# Substitutions in a nanobody modelled against a bacterial toxin-antitoxin protein

The starting design was a 118-residue nanobody (VHH) modelled against a largely helical face of its target, the cytotoxic translational repressor of a bacterial toxin-antitoxin stability system. Every structure and outcome here was computed by a predictive model, not measured in an assay.

Target sequence: MPAKVPPFKLQFETIFLESYSRLKPTEQKVIDKAVRRLTTNPRHPSLAIHKAKNAEGKYAEGGNDVFIAYASKSLRVTFEYGPKPGMIAFRNCGYHETCERKI

Starting design: QVQLVETGGGLVQAGGSLRLSCATSGFTFSRYPMGWYRQAPGKERELVASIFSSGGTLYADSVKGRFTISRDNAKNTISLEMNSLKPDDTAVYYCNILGGRRLFGDNWGQGTQVTVSS

In silico complex, binder last:
Amino acid sequence: MPAKVPPFKLQFETIFLESYSRLKPTEQKVIDKAVRRLTTNPRHPSLAIHKAKNAEGKYAEGGNDVFIAYASKSLRVTFEYGPKPGMIAFRNCGYHETCERKI
Amino acid sequence: QVQLVETGGGLVQAGGSLRLSCATSGFTFSRYPMGWYRQAPGKERELVASIFSSGGTLYADSVKGRFTISRDNAKNTISLEMNSLKPDDTAVYYCNILGGRRLFGDNWGQGTQVTVSS
């Protein structure tokens, strides 16, 4: 199946960029792959996307839900759908405990 | 303070090629994802190509297969190789940090004009 070309409407929260910049290059590579998958094929099984139970998002477009994706066994990406249709707002990334503490 | 300087634009006939360059300073370049944007008169600025710190890339449908983004972390530059240019590619081209407005403020450079004649 050919790779889908994503809608180019990404948004990155400040915390995401700060967390990303502190990761080692090998960890950044893992996060980059997950971000690309989220924007091109969000149903990819490796992402194991689930809703965060105790977090409320900013955007009604995504039902005010916050989602967690696996970038690897130990690395996570948190995100919302919105603020407009076809947009993904990336909230944080990093190791599981740190990322979910500041979801 | 972040500075972004775009060069390499010009007038070219349809089917032609150009290579844009973006010199950056004022931030730890290798740690951030970067992008090329373009803005045609009367239109909103749009992202056409992005490159992550690992070298992974994403392209808008309208330029995929024709444009190639690259980065050189030693020189703190990104480039955009544009082939098979079309009149619809006519715009001012800008580089910037992806989603960096809140962290770094609005730091857009002057851009570089690309004009594709038929």
């Amino acid at each position: 199946m050919p790779a889908k070309v994503p809608p180019f409407k990404l948004q990155f929260e400040t915390i995401f960029l700060e967390s990303y910049s502190r990761l080692k290059p090998t960890e950044q590579k893992v996060i980059d792959k997950a971000v690309r998958r989220l924007t091109t094929n969000p149903r990819h099984p490796s992402l194991a996307i689930h809703k965060a139970k105790n977090a409320e998002g900013k955007y009604a477009e995504g039902g005010n839900d916050v989602f967690i994706a696996y970038a690897s066994k130990s690395l996570r990406v948190t995100f919302e759908y919105g603020p407009k249709p076809g947009m993904i707002a990336f909230r944080n990334c990093g190791y599981h405990e740190t990322c979910e503490r500041k979801i | 303070q972040v500075q972004l300087v775009e060069t390499g634009g010009g007038l070219v006939q349809a089917g032609g090629s150009l290579r844009l360059s973006c010199a950056t300073s004022g931030f730890t370049f290798s740690r951030y994802p970067m992008g090329w944007y373009r803005q045609a008169p009367g239109k909103e600025r749009e992202l056409v190509a992005s490159i992550f710190s690992s070298g992974g890339t994403l392209y808008a449908d309208s330029v995929k297969g024709r444009f190639t983004i690259s980065r050189d972390n030693a020189k703190n530059t990104i480039s955009l190789e544009m082939n098979s240019l079309k009149p619809d590619d006519t715009a001012v081209y800008y580089c910037n940090i992806l989603g960096g407005r809140r962290l770094f403020g609005d730091n857009w450079g002057q851009g570089t004009q690309v004009t594709v004649s038929s």

Numbering is sequential along each chain and follows no antibody scheme. Residues belong to the binder unless marked as the target's.

All three binding loops (CDRs) met the target. In CDR1, Arg31, Tyr32 and Pro33 covered target Leu17, Tyr20 and Ser21. In CDR2, Phe52 lay against target Asp32 and Val35, while Ser53 and Ser54 hydrogen-bonded to target Tyr20 and Asp32, respectively. In CDR3, Leu98 rested on target Phe12, Arg102 formed a salt bridge with target Glu13, and Leu103 touched target Thr14 and Glu18.

## 1. Leu98 to Ile and Gly100 to Ser

Two CDR3 substitutions came together, Leu98 to Ile and Gly100 to Ser. Leu98 had rested on target Phe12, while Gly100 had only grazed target Leu17. According to the structural model, the pair greatly increased binding, and this variant became the working design.

Ile98 kept the contact with target Phe12. Ser100 formed a backbone-to-backbone hydrogen bond with that residue, lay against target Glu13 and hydrogen-bonded to target Thr14. Elsewhere, Glu44 gained a salt bridge to target Lys84 and Arg102 lost its own. The new bonds may have anchored CDR3, although neither substitution could be credited alone.

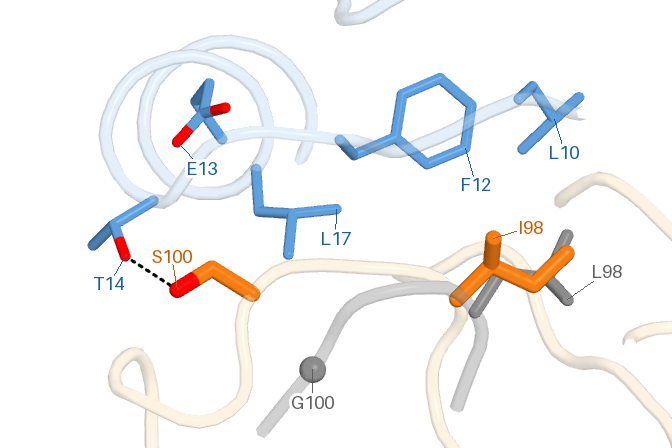
Leu98 to Ile and Gly100 to Ser, with old side chains in gray, new ones in orange, and target residues including Phe12, Glu13 and Thr14 in blue. Here and below, any dashes link polar atoms that lie close in one sampled model; some don't hold up in repeat predictions, and the text doesn't count them.

## 2. Phe52 to Ser

Phe52 in CDR2, which had contacted target Phe12, Asp32, Val35 and Arg36, was changed to Ser. The prediction classed this as strongly affinity-reducing, and it was dropped. The binder could not be placed reliably. A small polar side chain probably left bare the nonpolar surface that the ring had covered.

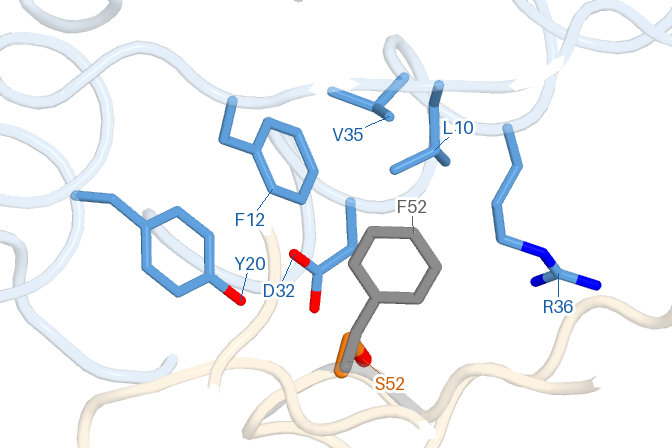
Phe52 to Ser, overlaid on the earlier pose, with target Phe12, Asp32, Val35 and Arg36.

## 3. Leu103 to Trp

Leu103 in CDR3 had lain against target Thr14 and Leu17 and was changed to Trp. Modelled against the target, the variant showed a large loss in affinity and was set aside. No dependable pose emerged, but the broad, rigid indole may have been too large for a spot that accommodated leucine.

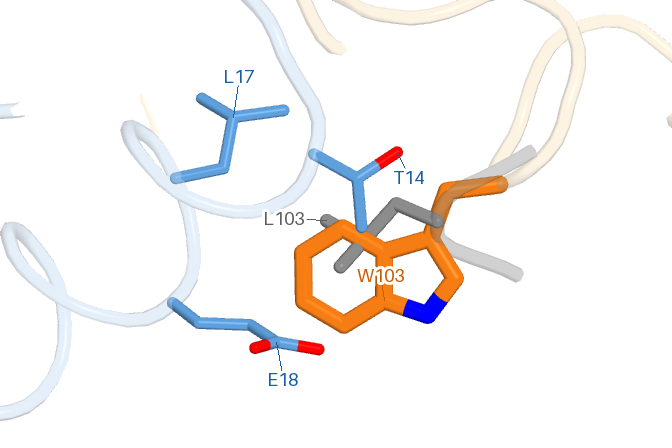
Leu103 to Trp beside target Thr14, Leu17 and Glu18.

## 4. Arg31 to Tyr and Arg102 to Leu

This variant combined Arg31 to Tyr in CDR1 with Arg102 to Leu in CDR3. Arg31 had hydrogen-bonded to the backbone of target Ser21 and Leu23 and, through its own backbone, to target Gln28. Arg102 had only brushed target Thr14.

With both substitutions made, the binder was expected to bind far worse, and neither was kept. Its placement was uncertain. Losing the Arg31 side-chain bonds was a plausible cause, but the two effects were not separated.

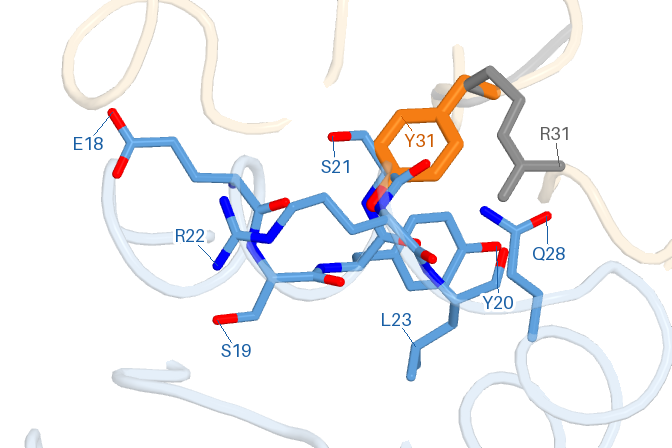
Arg31 to Tyr, overlaid on the earlier pose, with target Ser21, Leu23 and Gln28.

## 5. Ile98 to Thr

Ile98, the CDR3 residue resting on target Phe12, was changed to Thr. Relative to the working design, this sharply weakened the predicted association, so Ile98 stayed. The model gave no trustworthy arrangement. Threonine branches like isoleucine but is smaller and polar, suggesting that the target's ring needed a fuller hydrocarbon partner.

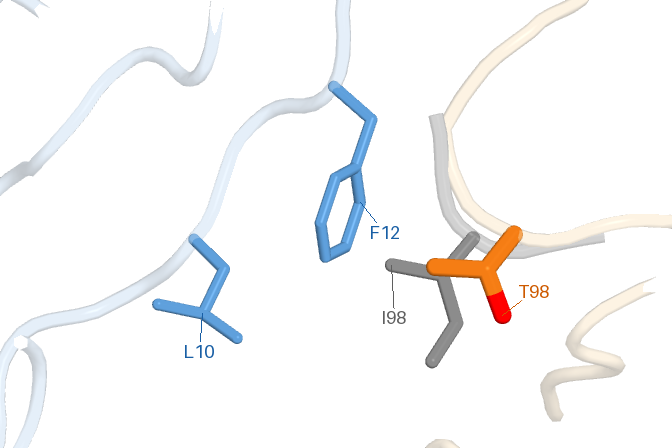
Ile98 to Thr beside target Leu10 and Phe12.

## 6. Gly99 to Ile

Gly99 in CDR3, in marginal contact with target Phe12 and Leu17, was changed to Ile. Against the working design, the variant lost heavily on predicted affinity and was discarded. Its pose was unresolved. A side chain branching next to the backbone may have prevented a loop shape that glycine allowed.

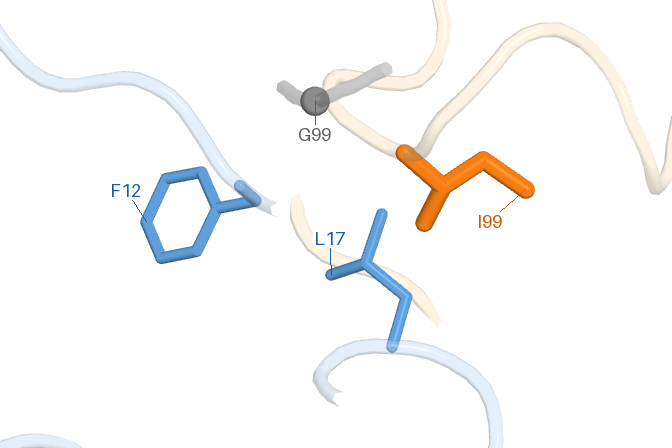
Gly99 to Ile beside target Phe12 and Leu17.

## 7. Ile97 to Thr

Ile97 in CDR3 had scarcely reached target Leu17 and was changed to Thr. According to the model, this greatly decreased binding, and Ile97 was retained.

Thr97 made the same faint contact. Elsewhere, Pro33 lost target Phe12, Phe52 lost target Arg36 and the Glu44 salt bridge disappeared, although Leu58 and Ser100 gained contacts. The local contact did not explain the result; Ile97 may have supported the loop from within.

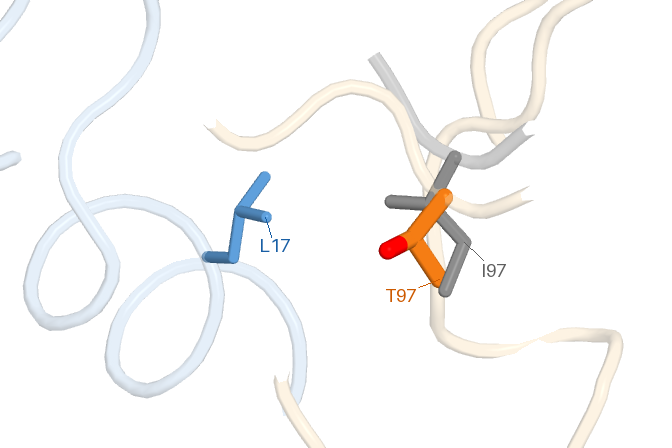
Ile97 to Thr beside target Leu17.

## 8. Gly56 to Ile

Gly56 in CDR2, which had only skimmed target Arg36, was changed to Ile. The substitution was predicted to be affinity-enhancing and joined the working design.

Ile56 settled against target Asp32, Lys33 and Arg36, while Phe52 gave up its contact with the last of these. Lysine and arginine carry their charges on long hydrocarbon stems, which probably gave isoleucine a surface to cover on this charged helix.

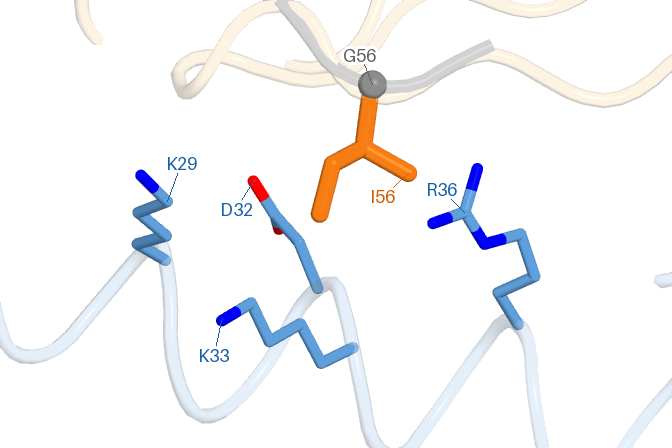
Gly56 to Ile beside target Asp32, Lys33 and Arg36.

## 9. Phe52 to Tyr and Thr57 to Ser

Phe52 to Tyr and Thr57 to Ser were made together in CDR2. Phe52 had sat among target Leu10, Phe12, Asp32 and Val35, whereas Thr57 had grazed target Arg36. With these changes, the binder was expected to bind much worse, and both were dropped.

No reliable pose was found. Burying the tyrosine hydroxyl in a mostly nonpolar site may have been costly, though Ser57 could also have contributed.

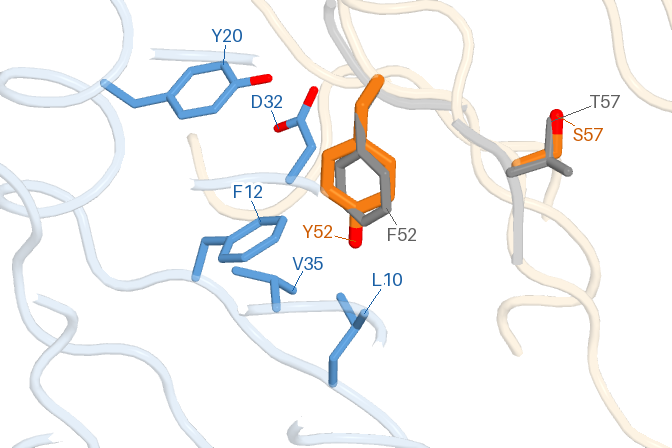
Phe52 to Tyr and Thr57 to Ser, overlaid on the earlier pose, with target Leu10, Phe12, Asp32 and Val35.

## 10. Ser30 to Asn and Ser54 to Arg

Ser30 to Asn in CDR1 was paired with Ser54 to Arg in CDR2. Ser30 had brushed target Gln28, while Ser54 had touched target Lys29 and hydrogen-bonded to target Asp32 through both backbone and side chain. Relative to the working design, the pair greatly weakened the modelled association and was not kept.

The pose was doubtful. Arginine may have disrupted the short-range bonding and brought positive charge near target Lys29, but its effect was not isolated.

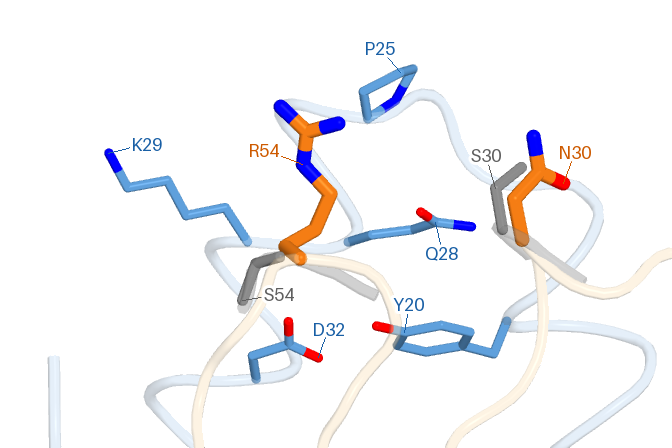
Ser54 to Arg and Ser30 to Asn with target Gln28, Lys29 and Asp32.

## 11. Ile56 to Arg

Ile56, lying across target Asp32, Lys33 and Arg36, was changed to Arg. The variant lost to the working design by a wide margin on predicted affinity and was rejected. It could not be positioned with confidence. Although arginine could in principle pair with target Asp32, the surrounding positive charges probably disfavored it.

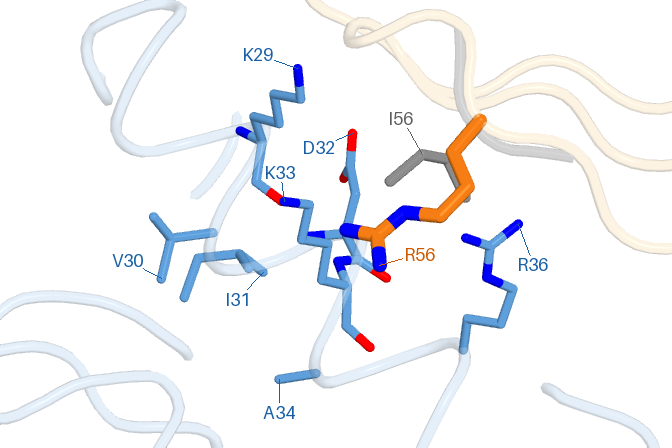
Ile56 to Arg, overlaid on the earlier pose, with target Lys29, Asp32, Lys33 and Arg36.

## 12. Ser100 to Thr

Ser100 in CDR3 was changed to Thr. It had touched and hydrogen-bonded to target Thr14 and shared a backbone hydrogen bond with target Phe12. According to the model, binding was essentially unaffected, and Ser100 stayed.

Thr100 kept only the backbone bond, suggesting that the side-chain bond to target Thr14 was dispensable.

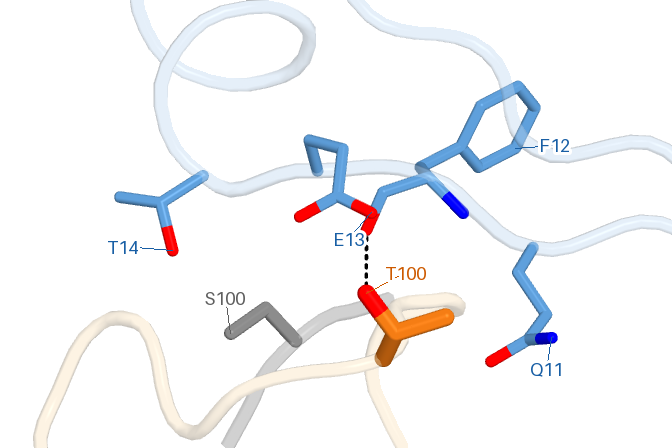
Ser100 to Thr beside target Phe12, Glu13 and Thr14.

## 13. Leu58 to Asn

Leu58 in CDR2 had leaned on target Arg36 and was changed to Asn. The computed effect was strongly affinity-reducing, so Leu58 remained.

The binder shifted, bringing Asn58 against target Leu10 and Phe12. Some contacts formed, but Arg31, Pro33 and Phe52 lost their packing against target Ser21, Phe12 and Asp32, respectively. The nonpolar leucine had probably helped to hold the binder's orientation.

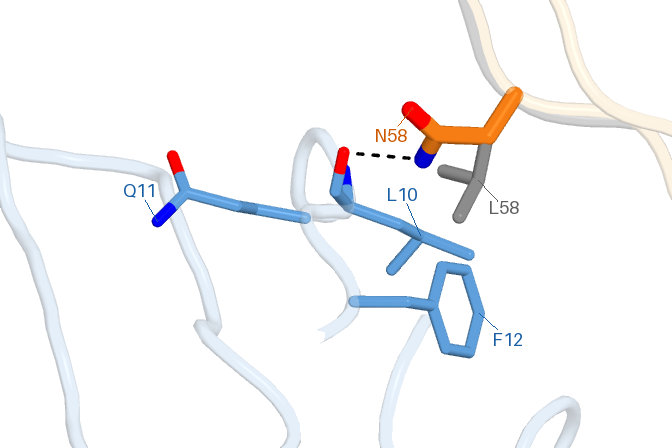
Leu58 to Asn, with the old binder overlaid on the new pose, beside target Leu10, Gln11 and Phe12.

## 14. Ile56 to Gln

Ile56, the CDR2 partner of target Asp32, Lys33 and Arg36, was changed to Gln. Assessed against the target, the variant showed a large predicted loss in affinity and was discarded.

Gln56 only grazed target Asp32 and Arg36. Together with the glycine and arginine results, this suggested that the site favored compact hydrophobic bulk.

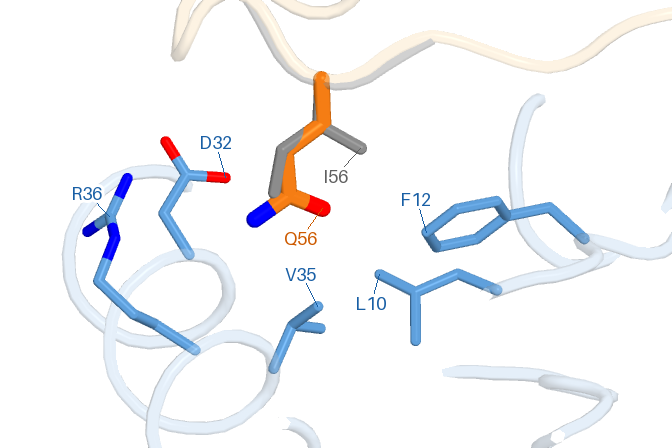
Ile56 to Gln, with the old binder overlaid on the new pose, beside target Asp32, Val35 and Arg36.

## 15. Arg31 to Phe

Arg31 in CDR1, whose side chain had bonded to the backbone of target Ser21 and Leu23, was changed to Phe. With this substitution alone, the binder was expected to bind far worse, and Arg31 was kept.

No convincing pose resulted. A phenyl ring cannot donate hydrogen bonds to backbone carbonyls as arginine does, which probably mattered here. The earlier tyrosine variant was also consistent with a need for arginine.

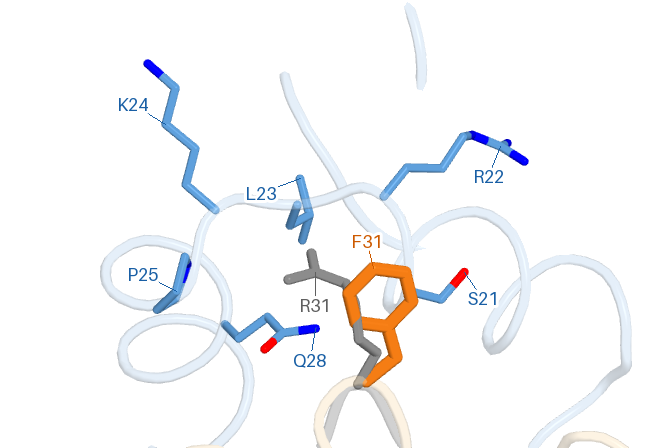
Arg31 to Phe, overlaid on the earlier pose, with target Ser21, Leu23 and Gln28.

## 16. Gly99 to Phe

Gly99 in CDR3, just within reach of target Phe12 and Leu17, was changed to Phe. Relative to the working design, this weakened the predicted association and was not adopted.

The ring merely brushed target Gln11, Phe12 and Leu17, so it probably constrained the loop while adding little packing. The loss was milder than with isoleucine, suggesting that branching near the backbone mattered more than size.

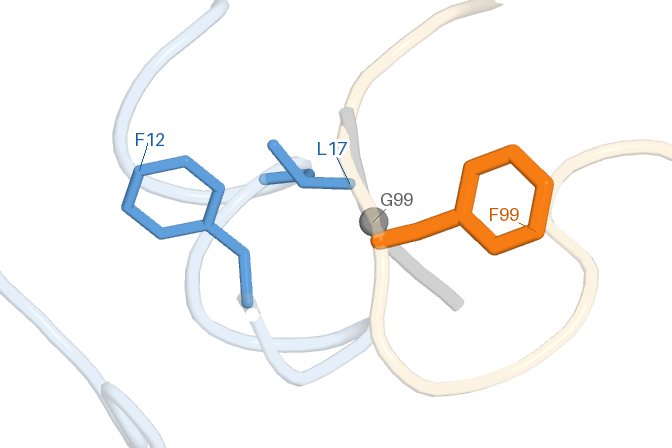
Gly99 to Phe beside target Phe12 and Leu17.

## 17. Ser53 to Thr

Ser53 in CDR2 was changed to Thr. It had rested on target Tyr20 and hydrogen-bonded to it through both backbone and hydroxyl. The variant roughly tied with the working design on predicted affinity and was not carried forward.

Thr53 kept those interactions and added packing and a hydrogen bond with target Gln28. Arg31 lost its backbone bond to that same residue, so the changes may have cancelled.

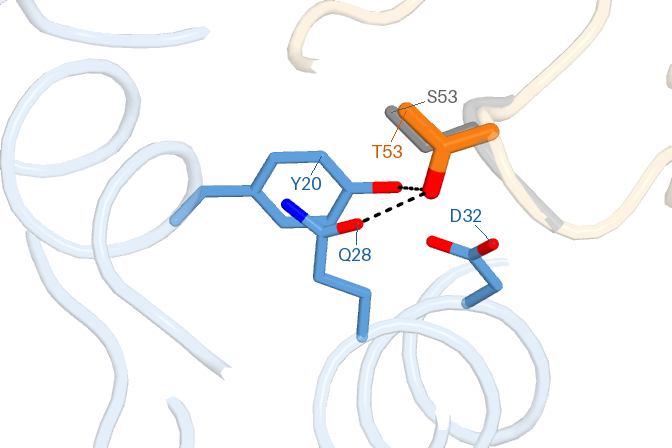
Ser53 to Thr beside target Tyr20, Gln28 and Asp32.

## 18. Ser53 to Ala

Ser53 was changed to Ala, removing the hydroxyl that had bonded to target Tyr20. According to the model, this increased binding, and it entered the working design.

Ala53 preserved the backbone hydrogen bond and the packing against target Tyr20. A hydroxyl must shed water to enter an interface, and the bonds made by serine or threonine here may not have repaid that cost.

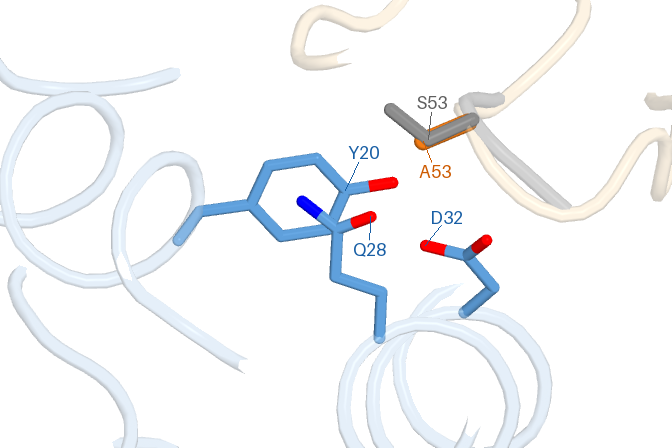
Ser53 to Ala beside target Tyr20, Gln28 and Asp32.

## The final design and what the predictions favor

The best design carried Ser53 to Ala, Gly56 to Ile, Leu98 to Ile and Gly100 to Ser. Its interface was modelled with confidence, and its predicted binding was far better than that of the starting design.

Final sequence: QVQLVETGGGLVQAGGSLRLSCATSGFTFSRYPMGWYRQAPGKERELVASIFASGITLYADSVKGRFTISRDNAKNTISLEMNSLKPDDTAVYYCNIIGSRRLFGDNWGQGTQVTVSS

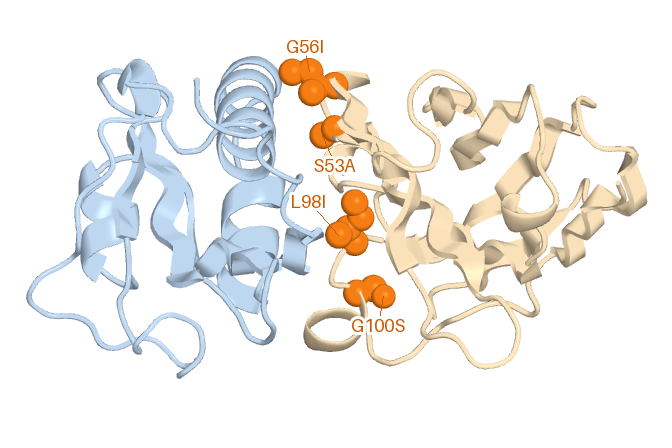
The whole final complex, with the target in pale blue, the binder in pale orange and the side chains that differ from the start as orange spheres.

The predictions favored a hydrophobic center, with Pro33, Phe52 and Ile98 gathered around target Phe12. Aliphatic side chains flanked it: Ile56 and Leu58 on the helix bearing target Arg36, and Leu103 over target Leu17. The favored polar anchors were Arg31 against the backbone of target Ser21 and Leu23 and, less certainly, Ser54 against target Asp32. At positions 53 and 100, backbone hydrogen bonds appeared to matter more than side-chain ones, with Ala preferred at 53 and either Ser or Thr accepted at 100.

The predictions argued against polar replacements at 52, 56, 58, 97 and 98, aromatic rings in place of Arg31 or Leu103, and bulky side chains at Gly99. Even where this target's surface was charged, they favored closely fitting nonpolar side chains supported by a few well-placed hydrogen bonds.